Student: The target is Stress-response A/B barrel domain-containing protein: MIKHIVMWNLAGDTPESNRQACLLLKALFEGLAGRIPGLLKIEVGVDISRIDYACDVVLYSEFDSNEALAAYATHPEHLRVRRELADSRIARHQVDYAVP

The starting nanobody, numbered sequentially along its chain, is: ELQLVESGGGLVQAGGSLTVSCAASGFNFVLYRMGWSRQAPGKERELVAAISYFGVADYADTVKGRFTISRDNAKNTLYLQMNSLKPEDTAMYYCAAKYMALLNGNILEADYWGQGTQVTVSG

In silico complex, binder last:
């Protein structure tokens, strides 16, 4: 099983516009549940701390294999999510790791 | 409750321009793909244009290059700028909203519709 964890900062001129971007990202990615082969779990968290080094959102996902994660990268439903987000994701940090 | 209220329709000469708008209330505007459809007498409702929160827009081929969809997310307002109008553009224009988390973003299957605003292109 592969855990795929991604954190982003999102565009937004105000705290309100940033919050709206986070809610949209959450809705779009969580809507992938049940639509991606080998995707076992998907959740988006919105940061509540708002401290200087915190990212705005975290995607937490689990895939049954490396092959499933690789196929996800080009899956049409994932590409639609990326299109809807446009250039709103302005910083990215990622850890992928395997668990038995 | 969600409400969509169109305005700005009217009579315009062929070749002219018109902007219609739609005021939205009662829902989180960011989570919806917004759009315009139109229905001429005796015809089926057809897609005109749709736009998501970050400005990703799609247009029907019949209006591409002449119409521009935009949204003001701060005012929860949707716009359609119509240029180079033709008599064939005469129709009732409807504002529509479709929840973005559903992967089918087809605005003709919208969750909510306005009452419409009439656009009449003469000459």
């Amino acid at each position: 099983m592969i855990k795929h964890i991604v954190m982003w900062n999102l565009a937004g001129d105000t705290p309100e516009s940033n919050r709206q971007a986070c809610l949209l990202l959450k809705a779009l990615f969580e809507g992938l549940a049940g639509r991606i082969p080998g995707l076992l779990k998907i959740e988006v968290g919105v940061d509540i701390s708002r401290i200087d080094y915190a990212c705005d959102v975290v995607l937490y996902s689990e895939f049954d294999s490396n092959e499933a994660l690789a196929a996800y990268a080009t899956h049409p439903e994932h590409l639609r999510v990326r299109r809807e987000l446009a250039d709103s994701r302005i910083a990215r940090h990622q850890v992928d790791y395997a668990v038995p | 409750e969600l409400q969509l209220v169109e305005s700005g329709g009217g009579l315009v000469q062929a070749g002219g321009s018109l902007t219609v708008s739609c005021a939205a209330s009662g829902f989180n505007f960011v989570l919806y793909r917004m759009g315009w459809s139109r229905q001429a007498p005796g015809k089926e409702r057809e897609l005109v244009a749709a736009i998501s929160y970050f400005g990703v827009a799609d247009y029907a081929d019949t209006v591409k290059g002449r119409f521009t969809i935009s949204r003001d997310n701060a005012k929860n307002t949707l716009y359609l700028q119509m240029n180079s109008l033709k008599p064939e553009d005469t129709a009732m224009y409807y504002c529509a909203a479709k929840y973005m988390a559903l992967l089918n973003g087809n605005i003709l299957e919208a969750d909510y519709w306005g009452q419409g605003t009439q656009v009449t292109v003469s000459g």

Tutor: Every structure and binding outcome here is a computed prediction, not a measurement.

Student: What happens when the binder's Val56 goes to Leu and Asp58 to Glu?

Tutor: In CDR2, Val56 rests against target Arg83 and Glu84, and Asp58 forms a salt bridge with that arginine. The mutant scores below the starting design, which remains the incumbent. It has no reliable placement, so contacts cannot say why, though the longer side chains may fit poorly.

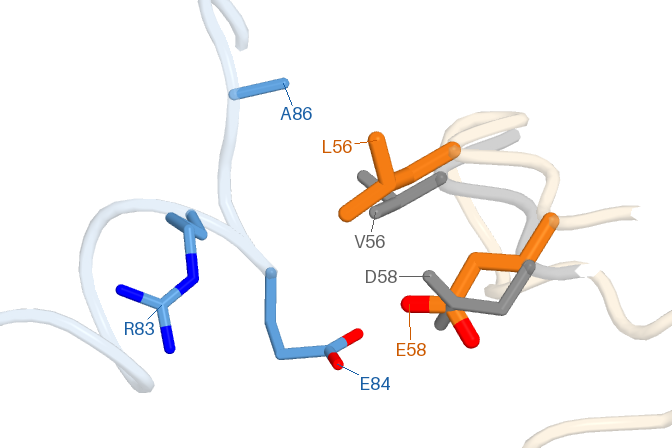
Val56 to Leu and Asp58 to Glu, with old side chains gray, new ones orange, and target Arg83, Glu84 and Ala86 blue. The close-ups each come from a single predicted structure, whose polar contacts are dashed; the text goes by what most predictions agree on, which may be fewer bonds.

Student: And Asn28 to Gln with Val30 to Gln, in CDR1?

Tutor: Asn28 grazes target Gln20 and Leu23, while Val30 sits against Gln20. By the model, this mutant is less likely to bind. Its placement is uncertain, leaving the cause open.

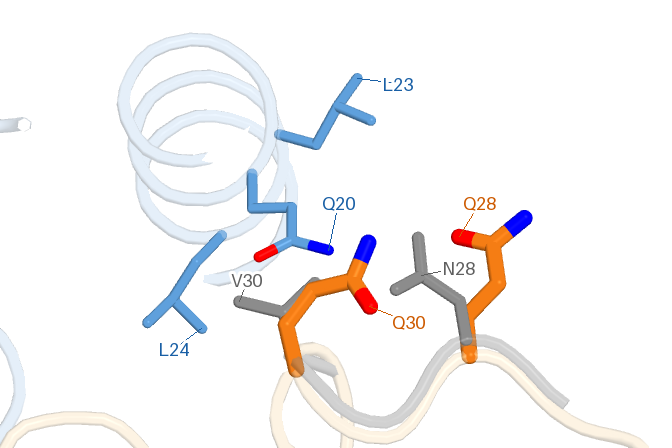
Asn28 to Gln and Val30 to Gln near target Gln20, Leu23 and Leu24.

Student: What about Ser52 to Gly with Gly105 to Thr?

Tutor: Ser52 hydrogen-bonds to target Glu84, and Gly105, in CDR3, has no steady contact. The mutant scores far above the incumbent and replaces it. Gly52 only brushes Glu84, while Thr105 lies against target Arg80. That added contact may outweigh the lost bond, but neither change is tested alone.

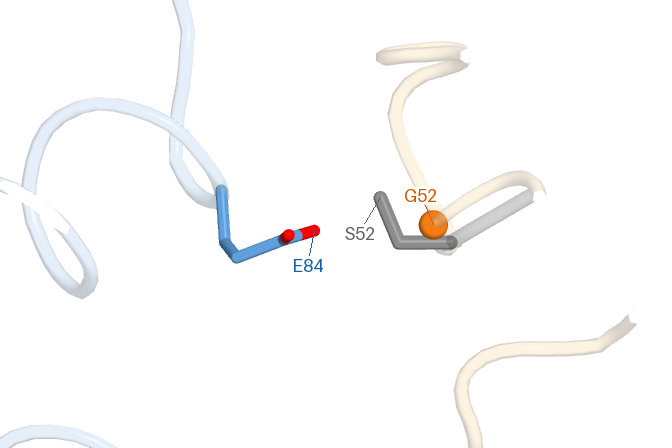
Ser52 to Gly beside target Glu84.

Student: How does Asn28 to Leu with Val56 to Ile fare?

Tutor: Asn28 skims target Gln20 and Leu23, and Val56 contacts target Arg83. This scores about level with the incumbent, which stays. Leu28 hardly reaches Leu23, while Ile56 keeps Arg83 and adds target Ala86, apparently without net benefit.

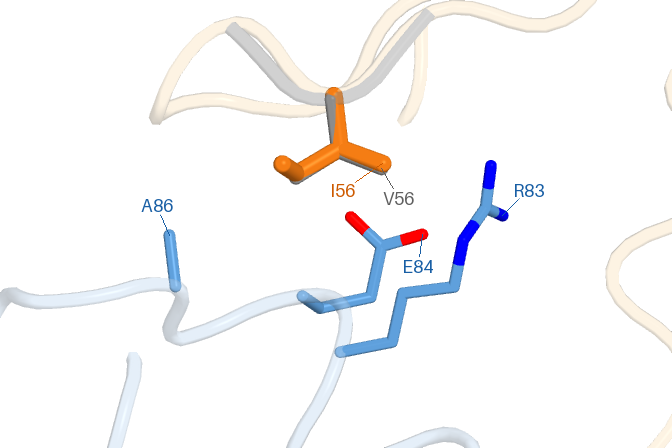
Val56 to Ile near target Arg83, Glu84 and Ala86.

Student: Phe54 to Met with Asp58 to Gly?

Tutor: Phe54 nestles among target Ala21, Leu24, Leu85 and Ser88, and Asp58 pairs with target Arg83. The model makes this mutant far less likely to bind. It cannot be placed confidently, but removing both a ring from a largely hydrophobic patch and a complementary charge could be costly.

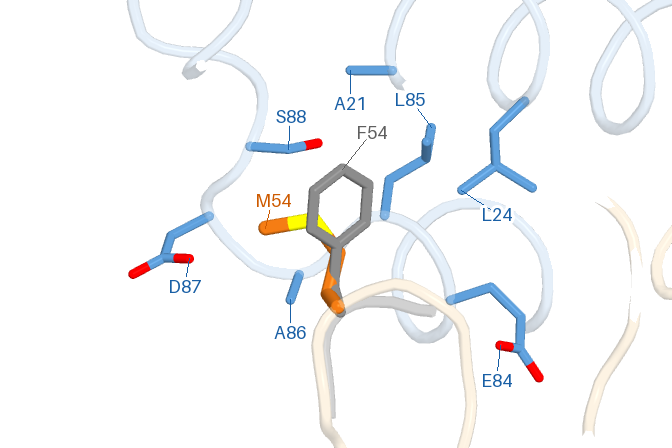
Phe54 to Met among target Ala21, Leu24, Leu85 and Ser88.

Student: What of Phe54 to Ala with Val56 to Trp?

Tutor: Phe54 covers that patch, and Val56 leans on target Arg83. The mutant scores far below the incumbent. No dependable pose emerges; alanine may leave a gap, tryptophan may crowd its neighbours, or both.

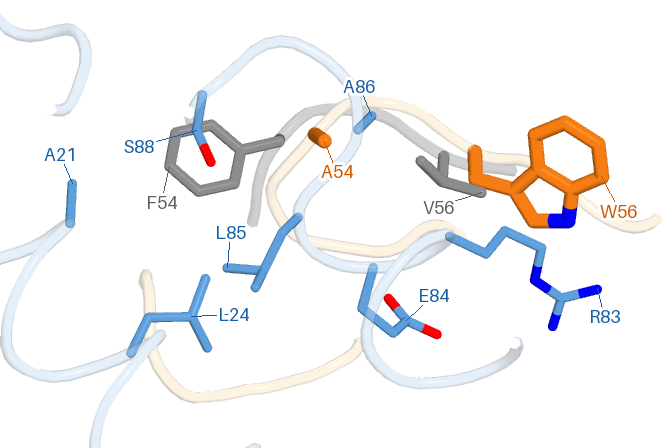
Phe54 to Ala and Val56 to Trp near target Leu24, Arg83 and Leu85.

Student: And Phe54 to Arg alone?

Tutor: Again, the old ring touches target Ala21, Leu24, Leu85 and Ser88. Binding is far less likely, by the model. The new contacts are uncertain, but this isolates position 54, where a charged side chain probably suits the hydrophobic surface poorly.

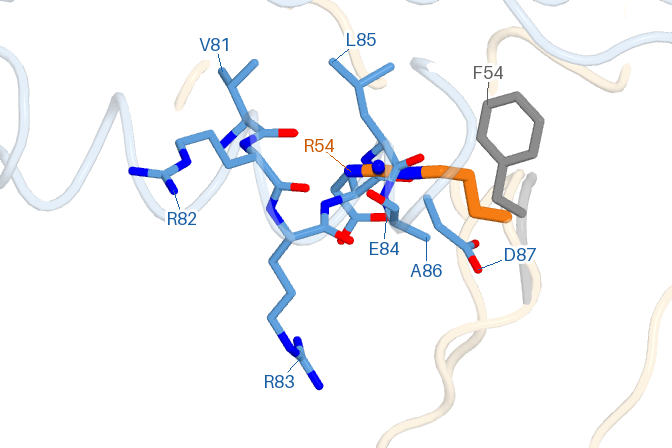
Phe54 to Arg, laid onto the incumbent's pose, near target Arg83, Glu84 and Leu85.

Student: What does Leu31 to Trp do?

Tutor: Leu31, in CDR1, meets target Leu24. This mutant scores far below the incumbent. Trp31 touches target Leu23 and Leu24, and binder Val56 gains contact with target Glu84. Those additions do not explain the drop, though the large ring may fit awkwardly against the helix.

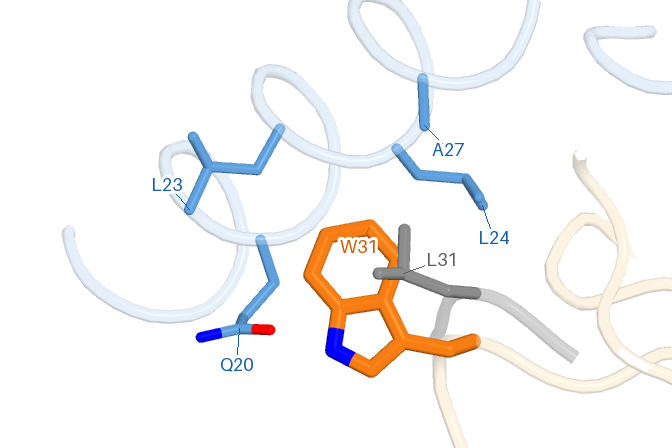
Leu31 to Trp beside target Gln20, Leu23, Leu24 and Ala27.

Student: Tyr53 to Thr with Thr105 to Asp?

Tutor: Tyr53 lies against target Leu24, and Thr105 against target Arg80. The mutant is far less likely to bind, by the model. Both contacts persist, but Asp105 puts a negative charge near target Glu84. Repulsion may contribute, as may the loss of the aromatic ring.

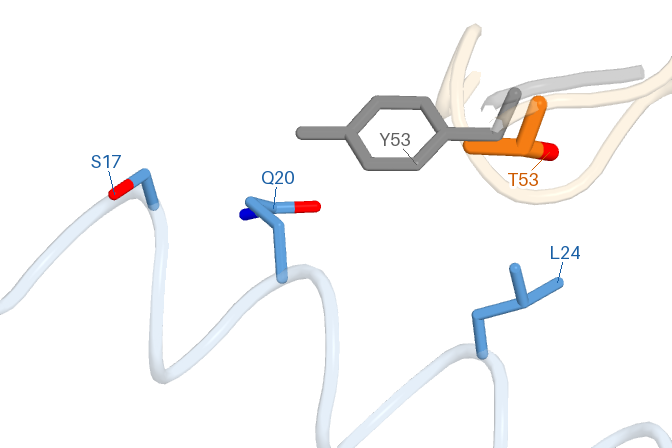
Tyr53 to Thr near target Ser17, Gln20 and Leu24.

Student: How about Met100 to Gln?

Tutor: Met100, in CDR3, contacts target Leu24, Leu28 and Glu84, with a backbone hydrogen bond to target Arg80. The mutant scores about the same, so methionine stays. Gln100 retains Leu24 and the backbone bond, and hydrogen-bonds to Glu84, perhaps offsetting the reduced hydrophobic contact.

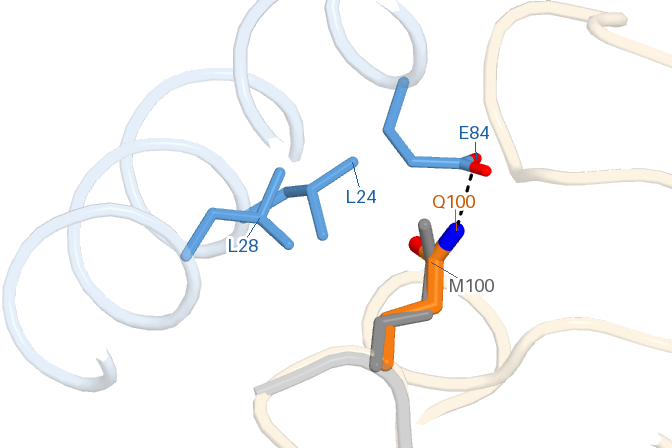
Met100 to Gln among target Leu24, Leu28 and Glu84.

Student: And Ala101 to Gly with Leu103 to Gly?

Tutor: Ala101 touches target Ala27, while Leu103 rests on target Arg35 and Glu77. By the model, this mutant is more likely to bind, and it becomes the incumbent. Gly101 only grazes target Ala27 and Gly31, but backbone hydrogen bonds now link Gly103 to target Arg80 and binder Leu102 to Arg35. Glycine may let the loop settle where its backbone can reach both arginines.

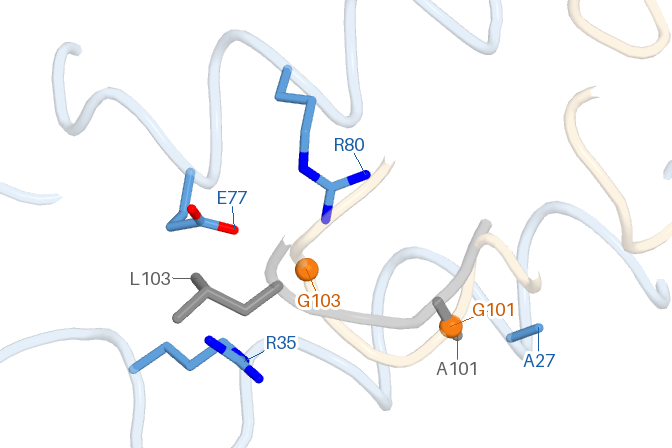
Ala101 to Gly and Leu103 to Gly near target Ala27, Arg35, Glu77 and Arg80.

Student: What about Phe54 to Leu?

Tutor: Phe54 spans target Ala21, Leu24, Leu85 and Ser88. The mutant scores far below the incumbent. Leu54 keeps only the two leucines. Binder Tyr53 gains target Gln20, but binder Leu31 loses target Leu24 and binder Met100 loses target Glu84. Hydrophobicity alone seems insufficient; the ring's size and shape probably matter.

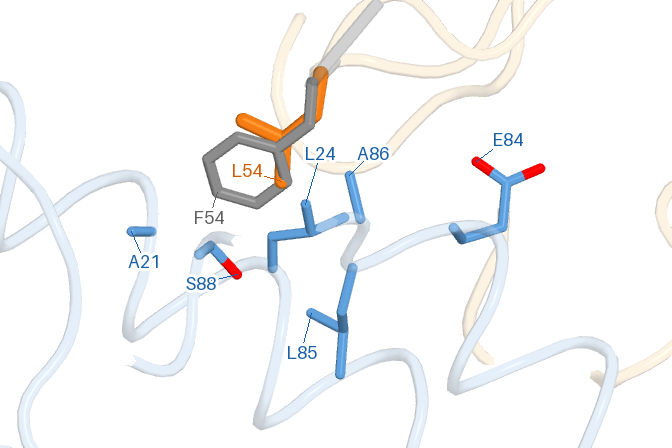
Phe54 to Leu among target Ala21, Leu24, Leu85 and Ser88.

Student: Tyr53 to Trp with Thr105 to Tyr?

Tutor: The old residues contact target Leu24 and Arg80, respectively. Binding is about equally likely, by the model, and the incumbent stays. Trp53 adds target Gln20, and Tyr105 adds target Leu28 and Glu84, but binder Leu31 and Met100 both lose Leu24. The gains and losses may cancel.

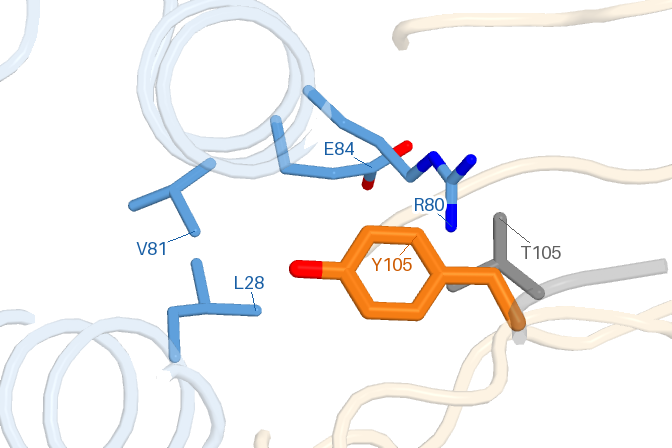
Thr105 to Tyr near target Leu28, Arg80, Val81 and Glu84.

Student: How does Leu102 to Gly fare?

Tutor: Leu102 makes a backbone hydrogen bond to target Arg35. The mutant scores above the incumbent and takes its place. Gly102 keeps the same bond, so contacts do not explain the gain. Perhaps the loop adopts its shape more easily with glycine.

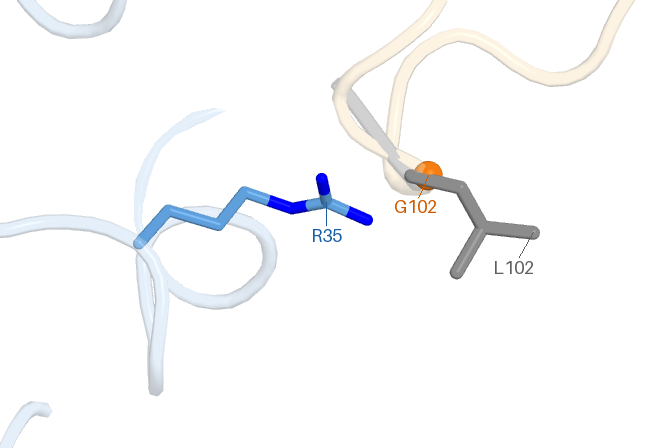
Leu102 to Gly beside target Arg35.

Student: And Val30 to Leu?

Tutor: Val30 sits against target Gln20. The model rates this mutant less likely to bind. Leu30 touches the same residue, so the reason is unclear, although compact valine may fit better.

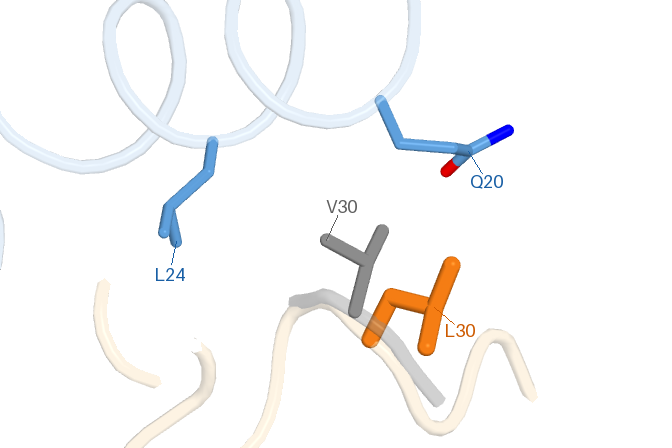
Val30 to Leu near target Gln20 and Leu24.

Student: What of Val56 to Trp with Tyr99 to Val?

Tutor: Val56 meets target Arg83, and Tyr99 meets target Ala27. This scores far below the incumbent. Trp56 adds target Glu84, but Val99 has no steady contact and binder Leu31 loses target Leu24. Arg83 also loses its salt bridge with binder Asp58, though it no longer lies near the like charge of binder Arg33. Tryptophan's bulk may disturb this charged cluster, but losing tyrosine could matter too.

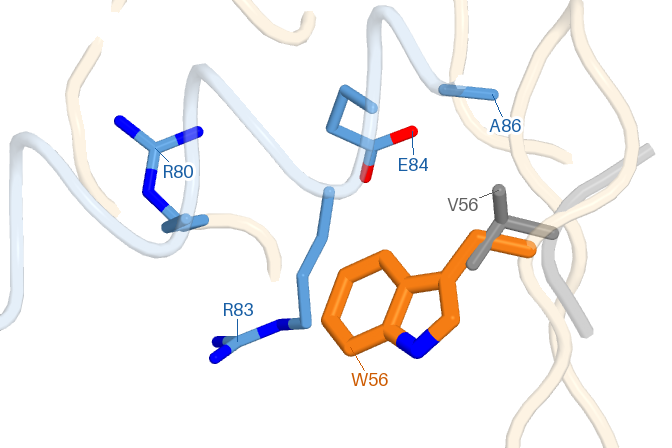
Val56 to Trp near target Arg80, Arg83, Glu84 and Ala86.

Student: What does Asp58 to Tyr do?

Tutor: Asp58 forms the salt bridge with target Arg83. By the model, the mutant is far less likely to bind. Tyr58 finds no steady partner, and binder Leu31 loses target Leu23. The missing charge pair is the likely cause.

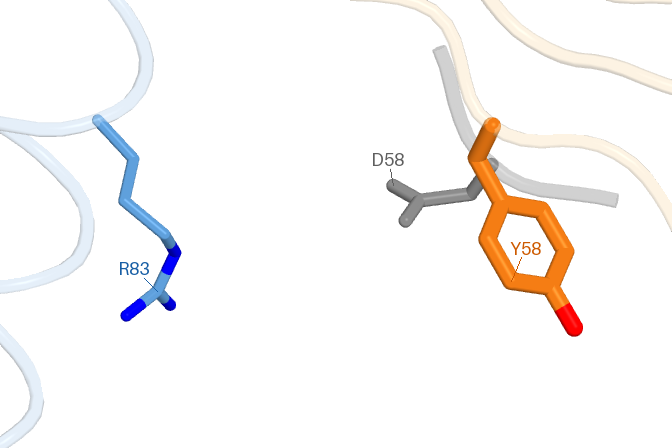
Asp58 to Tyr beside target Arg83.

Student: Which design is best overall?

Tutor: The one carrying Ser52 to Gly, Ala101 to Gly, Leu102 to Gly, Leu103 to Gly and Gly105 to Thr. It scores far above the start, with a confidently predicted interface: ELQLVESGGGLVQAGGSLTVSCAASGFNFVLYRMGWSRQAPGKERELVAAIGYFGVADYADTVKGRFTISRDNAKNTLYLQMNSLKPEDTAMYYCAAKYMGGGNTNILEADYWGQGTQVTVSG

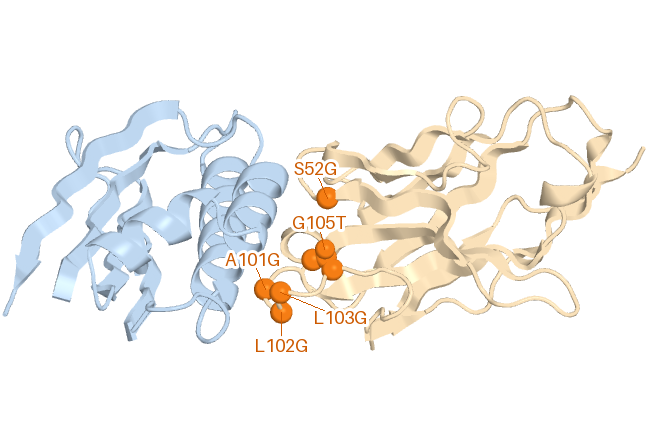
The final complex, with the target pale blue, the binder pale orange, and side chains that differ from the start as orange spheres.

Student: So what does this target want from a binder?

Tutor: The predictions favor Phe54's aromatic ring on the patch formed by target Ala21, Leu24, Leu85 and Ser88, with binder Leu31, Tyr53 and Met100 adding hydrophobic contact around Leu24. Glutamine is tolerated at 100. Beside that patch, binder Asp58 pairs with target Arg83, and binder Arg33, never varied, with target Glu84.

In CDR3, they favor glycines at 101 to 103, with backbone bonds to target Arg35 and Arg80. They also favor Thr105 against Arg80, though its benefit is seen only together with binder Gly52.

Compact side chains suit the binder's flanks: valine at 30, and valine or isoleucine at 56. The predictions argue against replacing Phe54 or Asp58 and against tryptophan at 31. On weaker evidence, from paired changes, they also disfavor tryptophan at 56 and a negative charge at 105.